The binder covered a patch of loops, flanked by short stretches of helix and strand, where nonpolar side chains lie among histidines and acidic residues. That surface belongs to a pyridoxamine 5'-phosphate oxidase N-terminal domain-containing protein from Gammaproteobacteria.

Target sequence: MTDLDPSQFIRRQNYGVLSTHSQTELGYPFGSITPYIISDQGEIVIFISHLAEHTNNIKANPKVSITIFDPADAANPGAGARITCLANAEPAQNEIQLREDYLAQFPEAEITLDLPGFHFYLLKLTRIRLVAGFGRVKWLDTSRLTL

Starting minibinder, 80 residues: SDEDVAEDEAEVKNLVVTEENKQIIRESLESLHRRFGGLSKLQLFGKLARIGKPGDRLVYLPVLEFAKENGFTVRMLKAQ

All structures and shifts in binding described here were computed, with none measured experimentally. Each mutant was built on, and compared with, the best design so far, called the template.

## Mutant 1: G52→F

Binder G52, in helix 3, had no steady contact with the target. G52→F was evaluated for its effect on binding, and the prediction was neutral. The ring reached target F118 while binder I51 lost target T112, possibly an even trade. The template stayed.

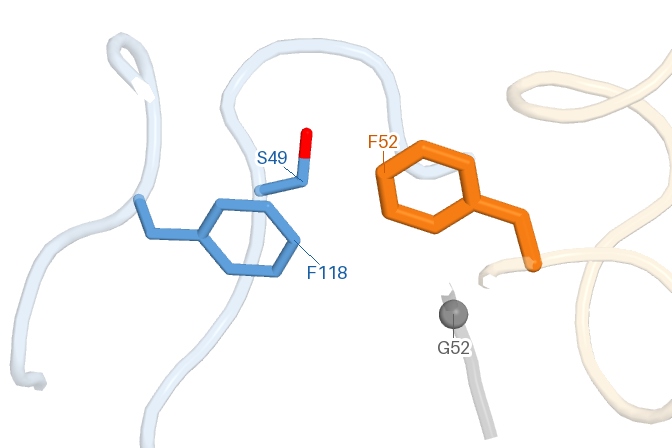
G52→F near target S49 and F118, with the old residue gray, the new one orange and target residues blue. Only one of the repeated predictions is pictured each time, with dashes for its possible hydrogen bonds; the text counts only contacts that most of the models share.

## Mutant 2: E27→I/V59→W

Binder E27 grazed target P116, and binder V59 grazed target S49, L51 and A52. The pair's predicted consequence was much weaker binding. No reliable complex emerged. Tryptophan may have been too bulky, but neither substitution was tested alone.

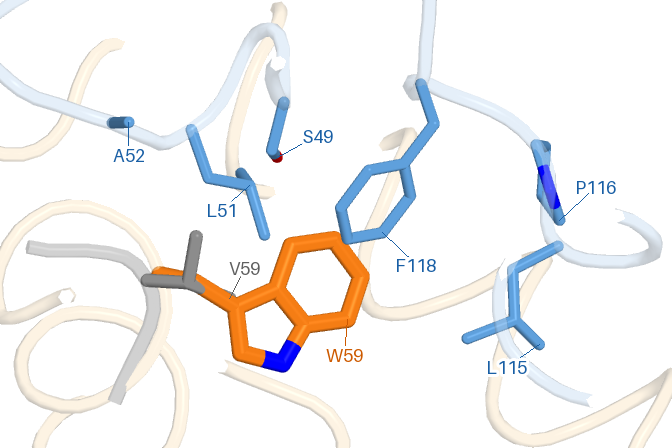
V59→W laid onto the template's pose, near target S49, L51, A52 and F118.

## Mutant 3: K53→V/V59→Y

Binder K53 rested against target Y15, while binder V59 lightly touched target S49, L51 and A52. The double change decreased predicted affinity. The binder could not be placed with confidence. Crowding by another aromatic at 59 is plausible, though removing the lysine may also have mattered.

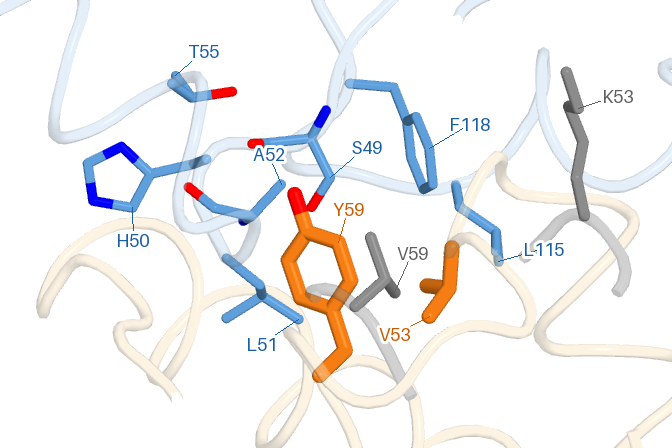
K53→V/V59→Y laid onto the template's pose, near target S49, L51 and A52.

## Mutant 4: I24→T

Binder I24, in helix 2, lay against target H50 and L51. The expected effect of I24→T on affinity was strongly detrimental. The binding mode became uncertain, suggesting that smaller, more polar threonine could not replace isoleucine's nonpolar packing.

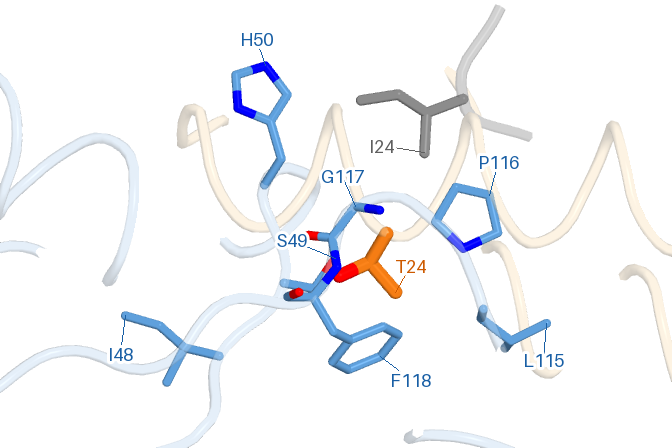
I24→T laid onto the template's pose, near target H50, P116 and G117.

## Mutant 5: I24→F/L32→Y

Along helix 2, I24 touched target H50 and L51, and L32 touched target L115. The pair was evaluated, and the computed call was very unfavorable. With no dependable structure, I can only infer that one or both rings fitted poorly where branched aliphatic side chains had sat.

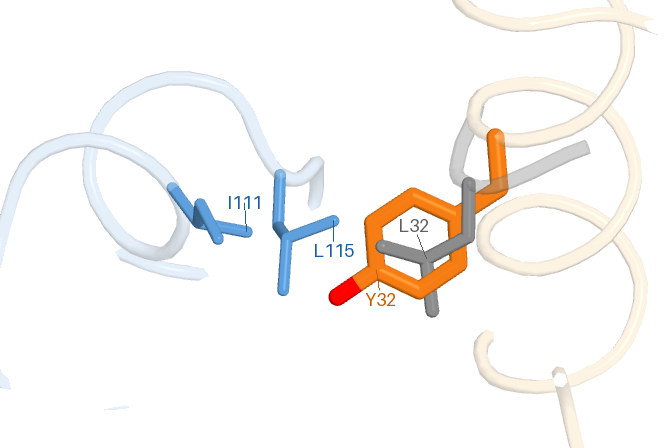
L32→Y laid onto the template's pose, near target I111 and L115.

## Mutant 6: E20→Y/L32→V

Binder E20 hydrogen-bonded to target H50, and binder L32 met target L115. With both replaced, modelled binding worsened sharply. No convincing pose was found. Losing the carboxylate, shortening the leucine, or both could account for it.

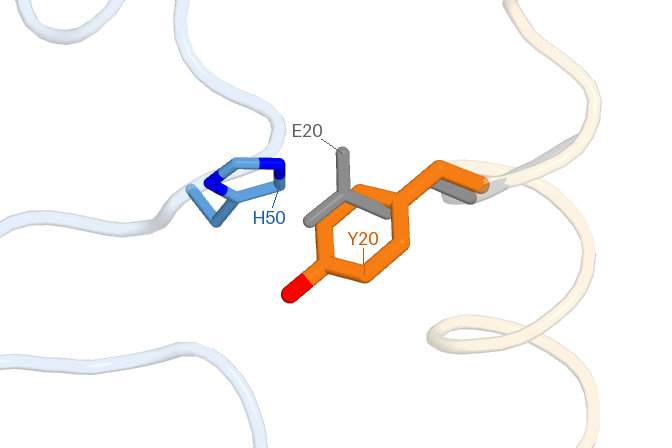
E20→Y laid onto the template's pose, beside target H50.

## Mutant 7: S31→V

Binder S31, in helix 2, only brushed target D114 and L115. The S31→V change greatly increased predicted affinity. Valine packed against both, and binder Y60 gained contacts with target S49, L51 and A52. Replacing a hydroxyl with nonpolar bulk probably filled a gap beside the target leucine. This became the template.

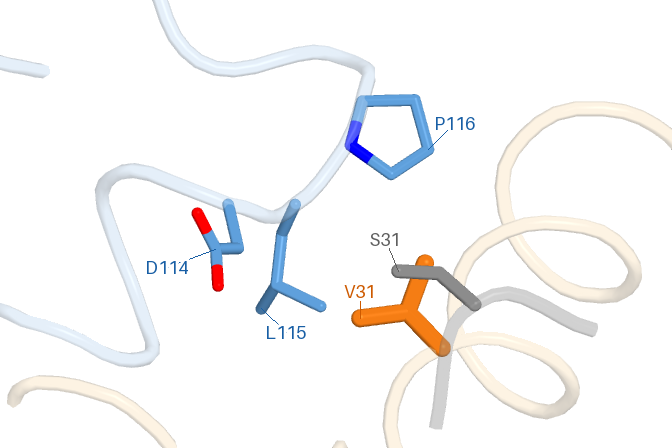
S31→V beside target D114, L115 and P116.

## Mutant 8: G52→F/P62→Q

Binder G52 lacked a steady partner, and P62, in helix 4, touched target L51. The expected effect on affinity was beneficial. F52 met target L115 and F118, while Q62 kept the L51 contact and hydrogen-bonded to its backbone, which proline cannot do. Elsewhere, binder D56 gained target A52, and binder L32 and I51 lost target L115. Neither substitution was isolated on this template, so the credit belongs to the pair. Both were carried forward.

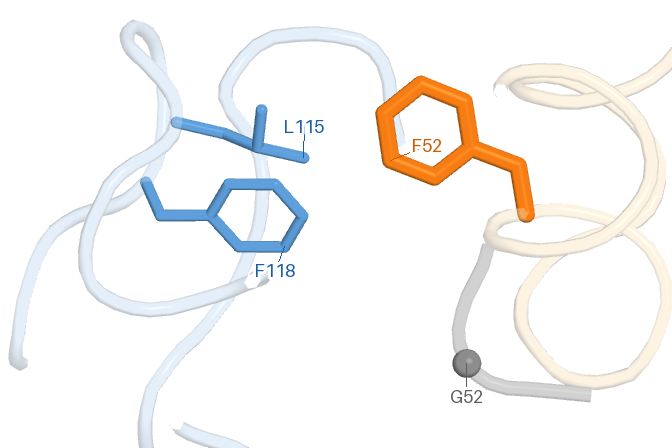
G52→F near target L115 and F118, with the old binder laid onto the new pose.

## Mutant 9: E27→R

Binder E27 now leaned on target P116. E27→R was assessed for binding, and the prediction was neutral. Arginine kept the same contact, so charge seemed to matter little here. The template was unchanged.

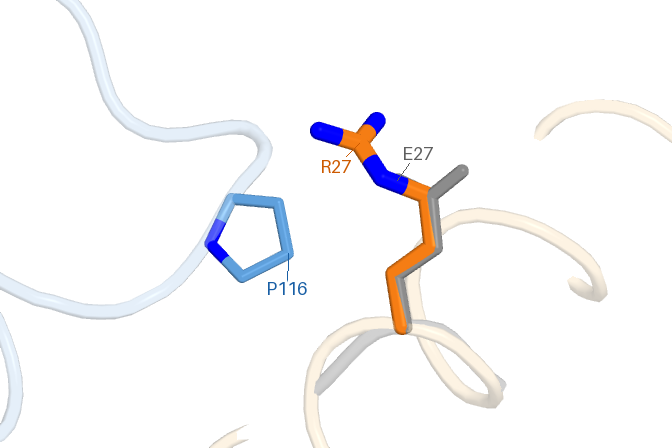
E27→R beside target P116.

## Mutant 10: Q23→E/Q62→L

Binder Q23 had no lasting target contact, whereas Q62 bonded to the backbone of target L51. The predicted consequence was far weaker binding. Leucine could not form that bond and scarcely reached L51, and binder F52 lost target L115. The missing bond is a likely cause, although the new charge at 23 cannot be excluded.

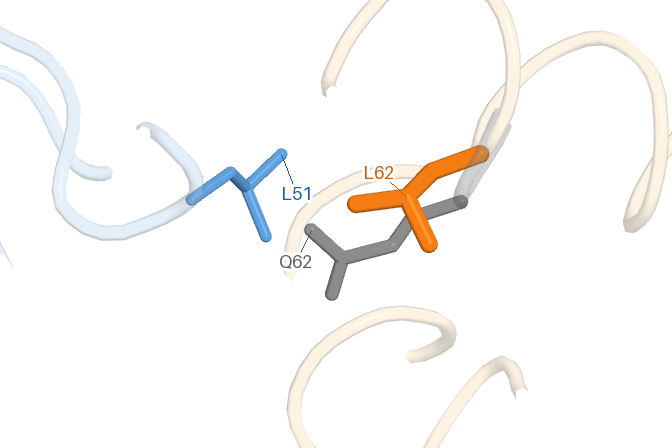
Q62→L beside target L51.

## Mutant 11: S28→V

Binder S28, in helix 2, sat against target P116. The S28→V change greatly decreased computed affinity. Valine touched target L115 as well as P116, but binder F52 lost L115. A branched side chain may have wedged apart surfaces that serine allowed to close.

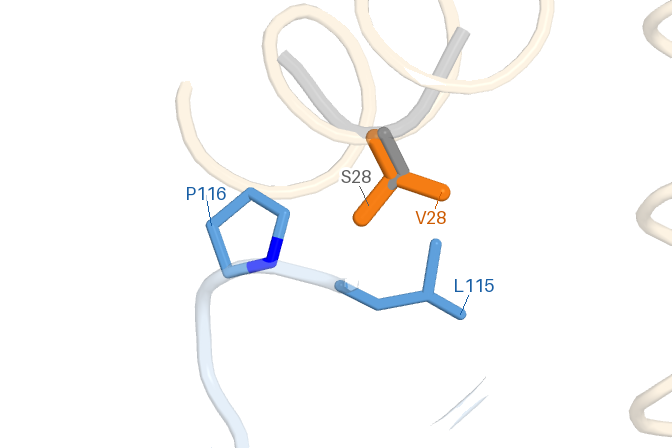
S28→V beside target L115 and P116.

## Mutant 12: G55→I

Binder G55, in helix 3, made no consistent target contact. No effect on affinity was expected from G55→I. Isoleucine reached target F118, but that added contact apparently was not enough, and the template kept glycine.

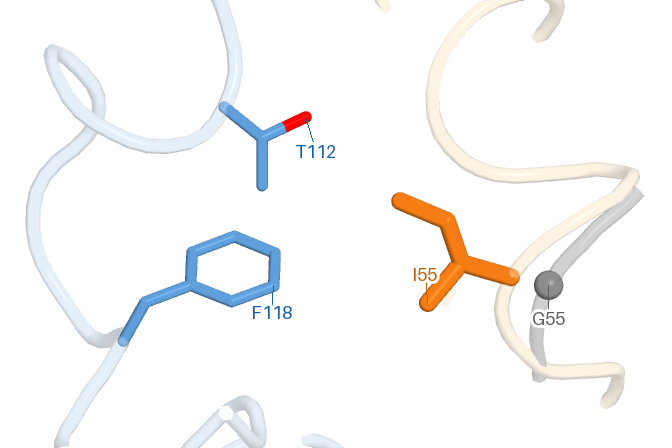
G55→I near target T112 and F118.

## Mutant 13: S28→R

Binder S28, against target P116, was replaced with arginine. On evaluation, the predicted call was strongly unfavorable. Yet R28 touched target L115, P116 and F118 and hydrogen-bonded to S49 and the backbones of P116 and G117. Those contacts do not explain the loss. As with valine, the position may have lacked room.

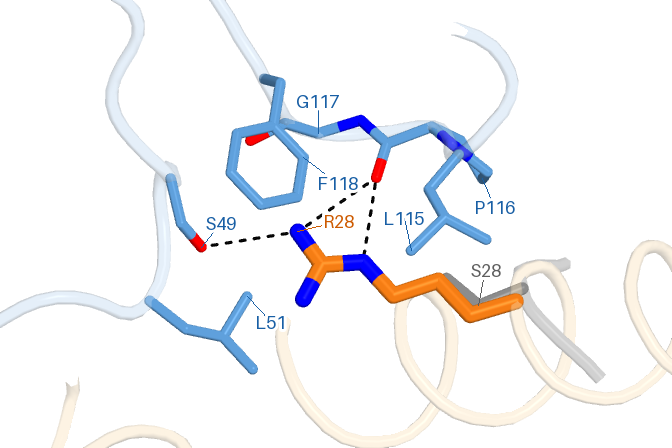
S28→R among target S49, L115, P116, G117 and F118.

## Mutant 14: G55→I/V59→A

Binder G55 had no steady partner, while V59 packed against target L51 and A52. With these substitutions, modelled binding improved. I55 met target F118, A59 kept L51, and binder N21 and L32 regained their respective links to target H50 and L115. Since G55→I alone was neutral, V59→A made the difference, at least alongside I55. The smaller side chain perhaps let the binder settle better. Both entered the template.

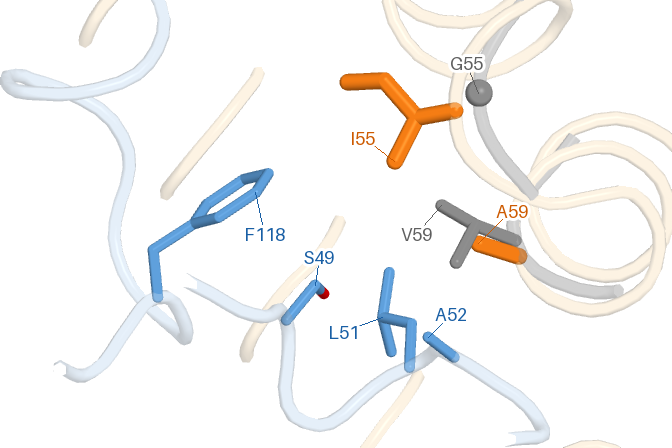
G55→I/V59→A near target S49, L51, A52 and F118.

## Mutant 15: K13→A/E27→A

Binder K13, in helix 1, had no regular target contact, and E27 touched target P116. The change did not appreciably alter predicted affinity. A27 still reached P116, suggesting neither long side chain was needed. Neither substitution was kept.

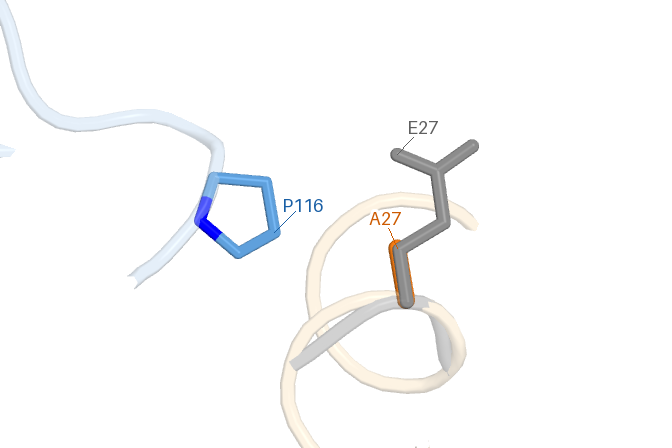
E27→A beside target P116.

## Mutant 16: I55→Y

Binder I55 rested on target F118. The expected effect of I55→Y on affinity was negligible. Tyrosine kept F118, added target S49, A52 and H54, and hydrogen-bonded to H54 and the S49 backbone. The cost of taking its hydroxyl out of water may have offset those gains. Isoleucine stayed.

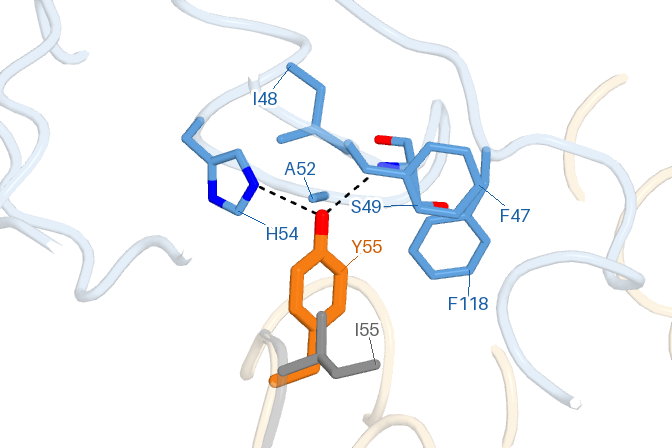
I55→Y among target S49, A52, H54 and F118.

## Mutant 17: I24→Q/L48→W

Binder I24 contacted target H50 and L51, and L48, in helix 3, skimmed target L115. The pair was evaluated, and the prediction was very unfavorable. Q24 shifted to target P116 and G117, W48 hardly reached L51, and binder D56 came near the like-charged target E53. Lost isoleucine packing would fit the other mutants at 24, but tryptophan may share the blame.

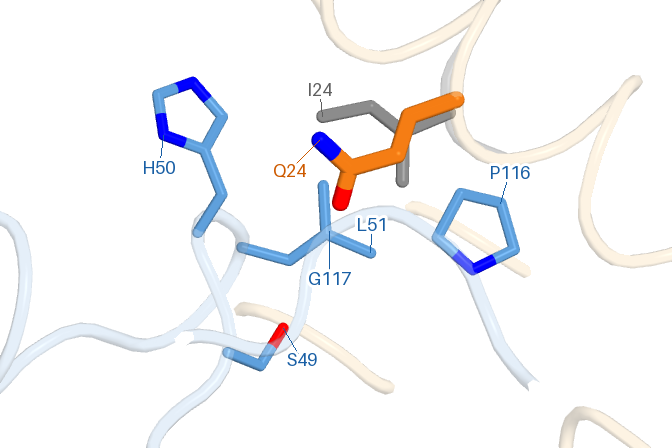
I24→Q near target H50, L51, P116 and G117.

## Mutant 18: L58→V

Binder L58, in helix 4, lay against target E53. With L58→V, binding was predicted to hold. Valine preserved that contact, so the extra length seemed dispensable. The template retained leucine.

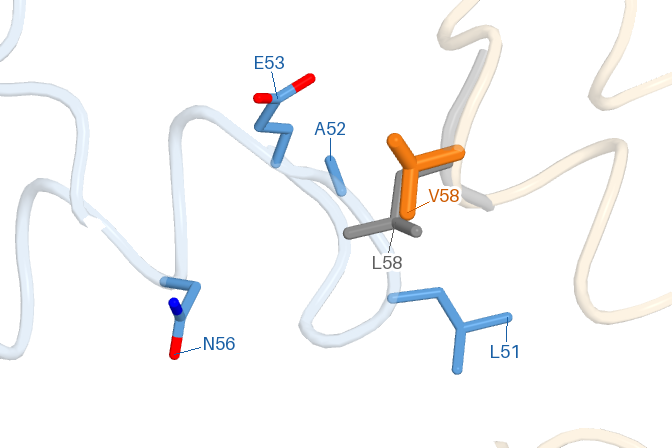
L58→V near target A52, E53 and N56.

## Mutant 19: L32→I

Binder L32 packed against target L115. The L32→I change left computed affinity about the same. Isoleucine only grazed L115, suggesting that looser aliphatic packing was tolerable. It was not adopted.

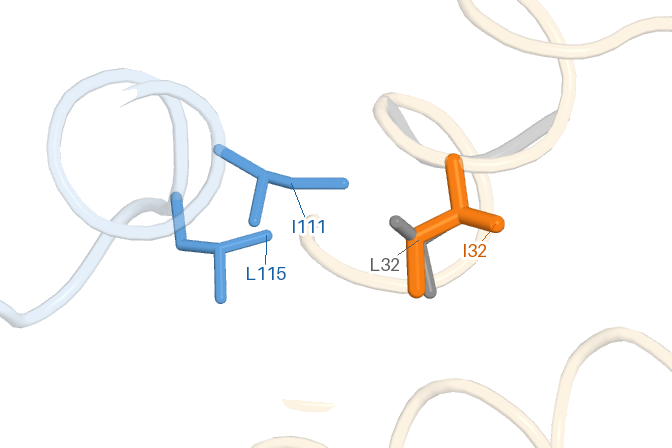
L32→I near target I111 and L115.

## What the predictions favor

The best design was mutant 14, carrying S31→V/G52→F/G55→I/V59→A/P62→Q, and it was predicted to bind far better than the start.

Its sequence: SDEDVAEDEAEVKNLVVTEENKQIIRESLEVLHRRFGGLSKLQLFGKLARIFKPIDRLAYLQVLEFAKENGFTVRMLKAQ

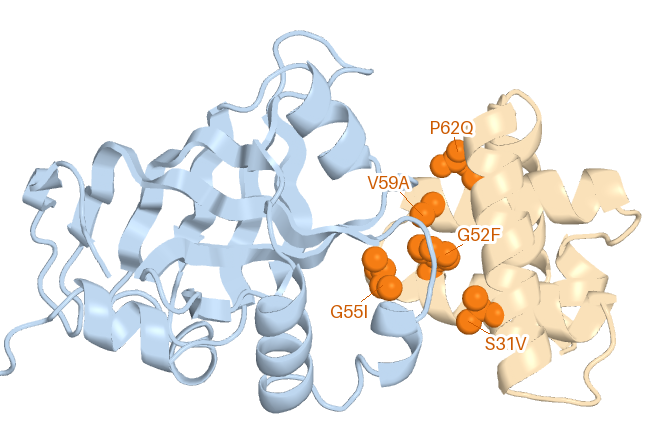
The final complex, with the target pale blue, the binder pale orange and side chains differing from the start as orange spheres.

The predictions favored a nonpolar stripe along binder helix 2: isoleucine at 24 against target H50 and L51, valine at 31 against D114 and L115, and leucine or isoleucine at 32. Polar contacts bracketed it, with binder E20 and N21 bonding to target H50 and binder R35 forming salt bridges to target E110 and D114, though none was tested alone.

On helices 3 and 4, the favored combination put hydrophobic side chains at 52 and 55 against target F118, a small alanine at 59 against L51, and a glutamine at 62 bonding to the L51 backbone. Binder positions 27, 55 and 58 tolerated some variety.

The predictions argued against enlarging binder S28 or replacing I24 and, less certainly because the substitutions were paired, against aromatics at 32 or 59 and leucine at 62. Extra contacts alone were a poor guide: the modelled surface preferred added bulk at 31 but small side chains at 28 and 59.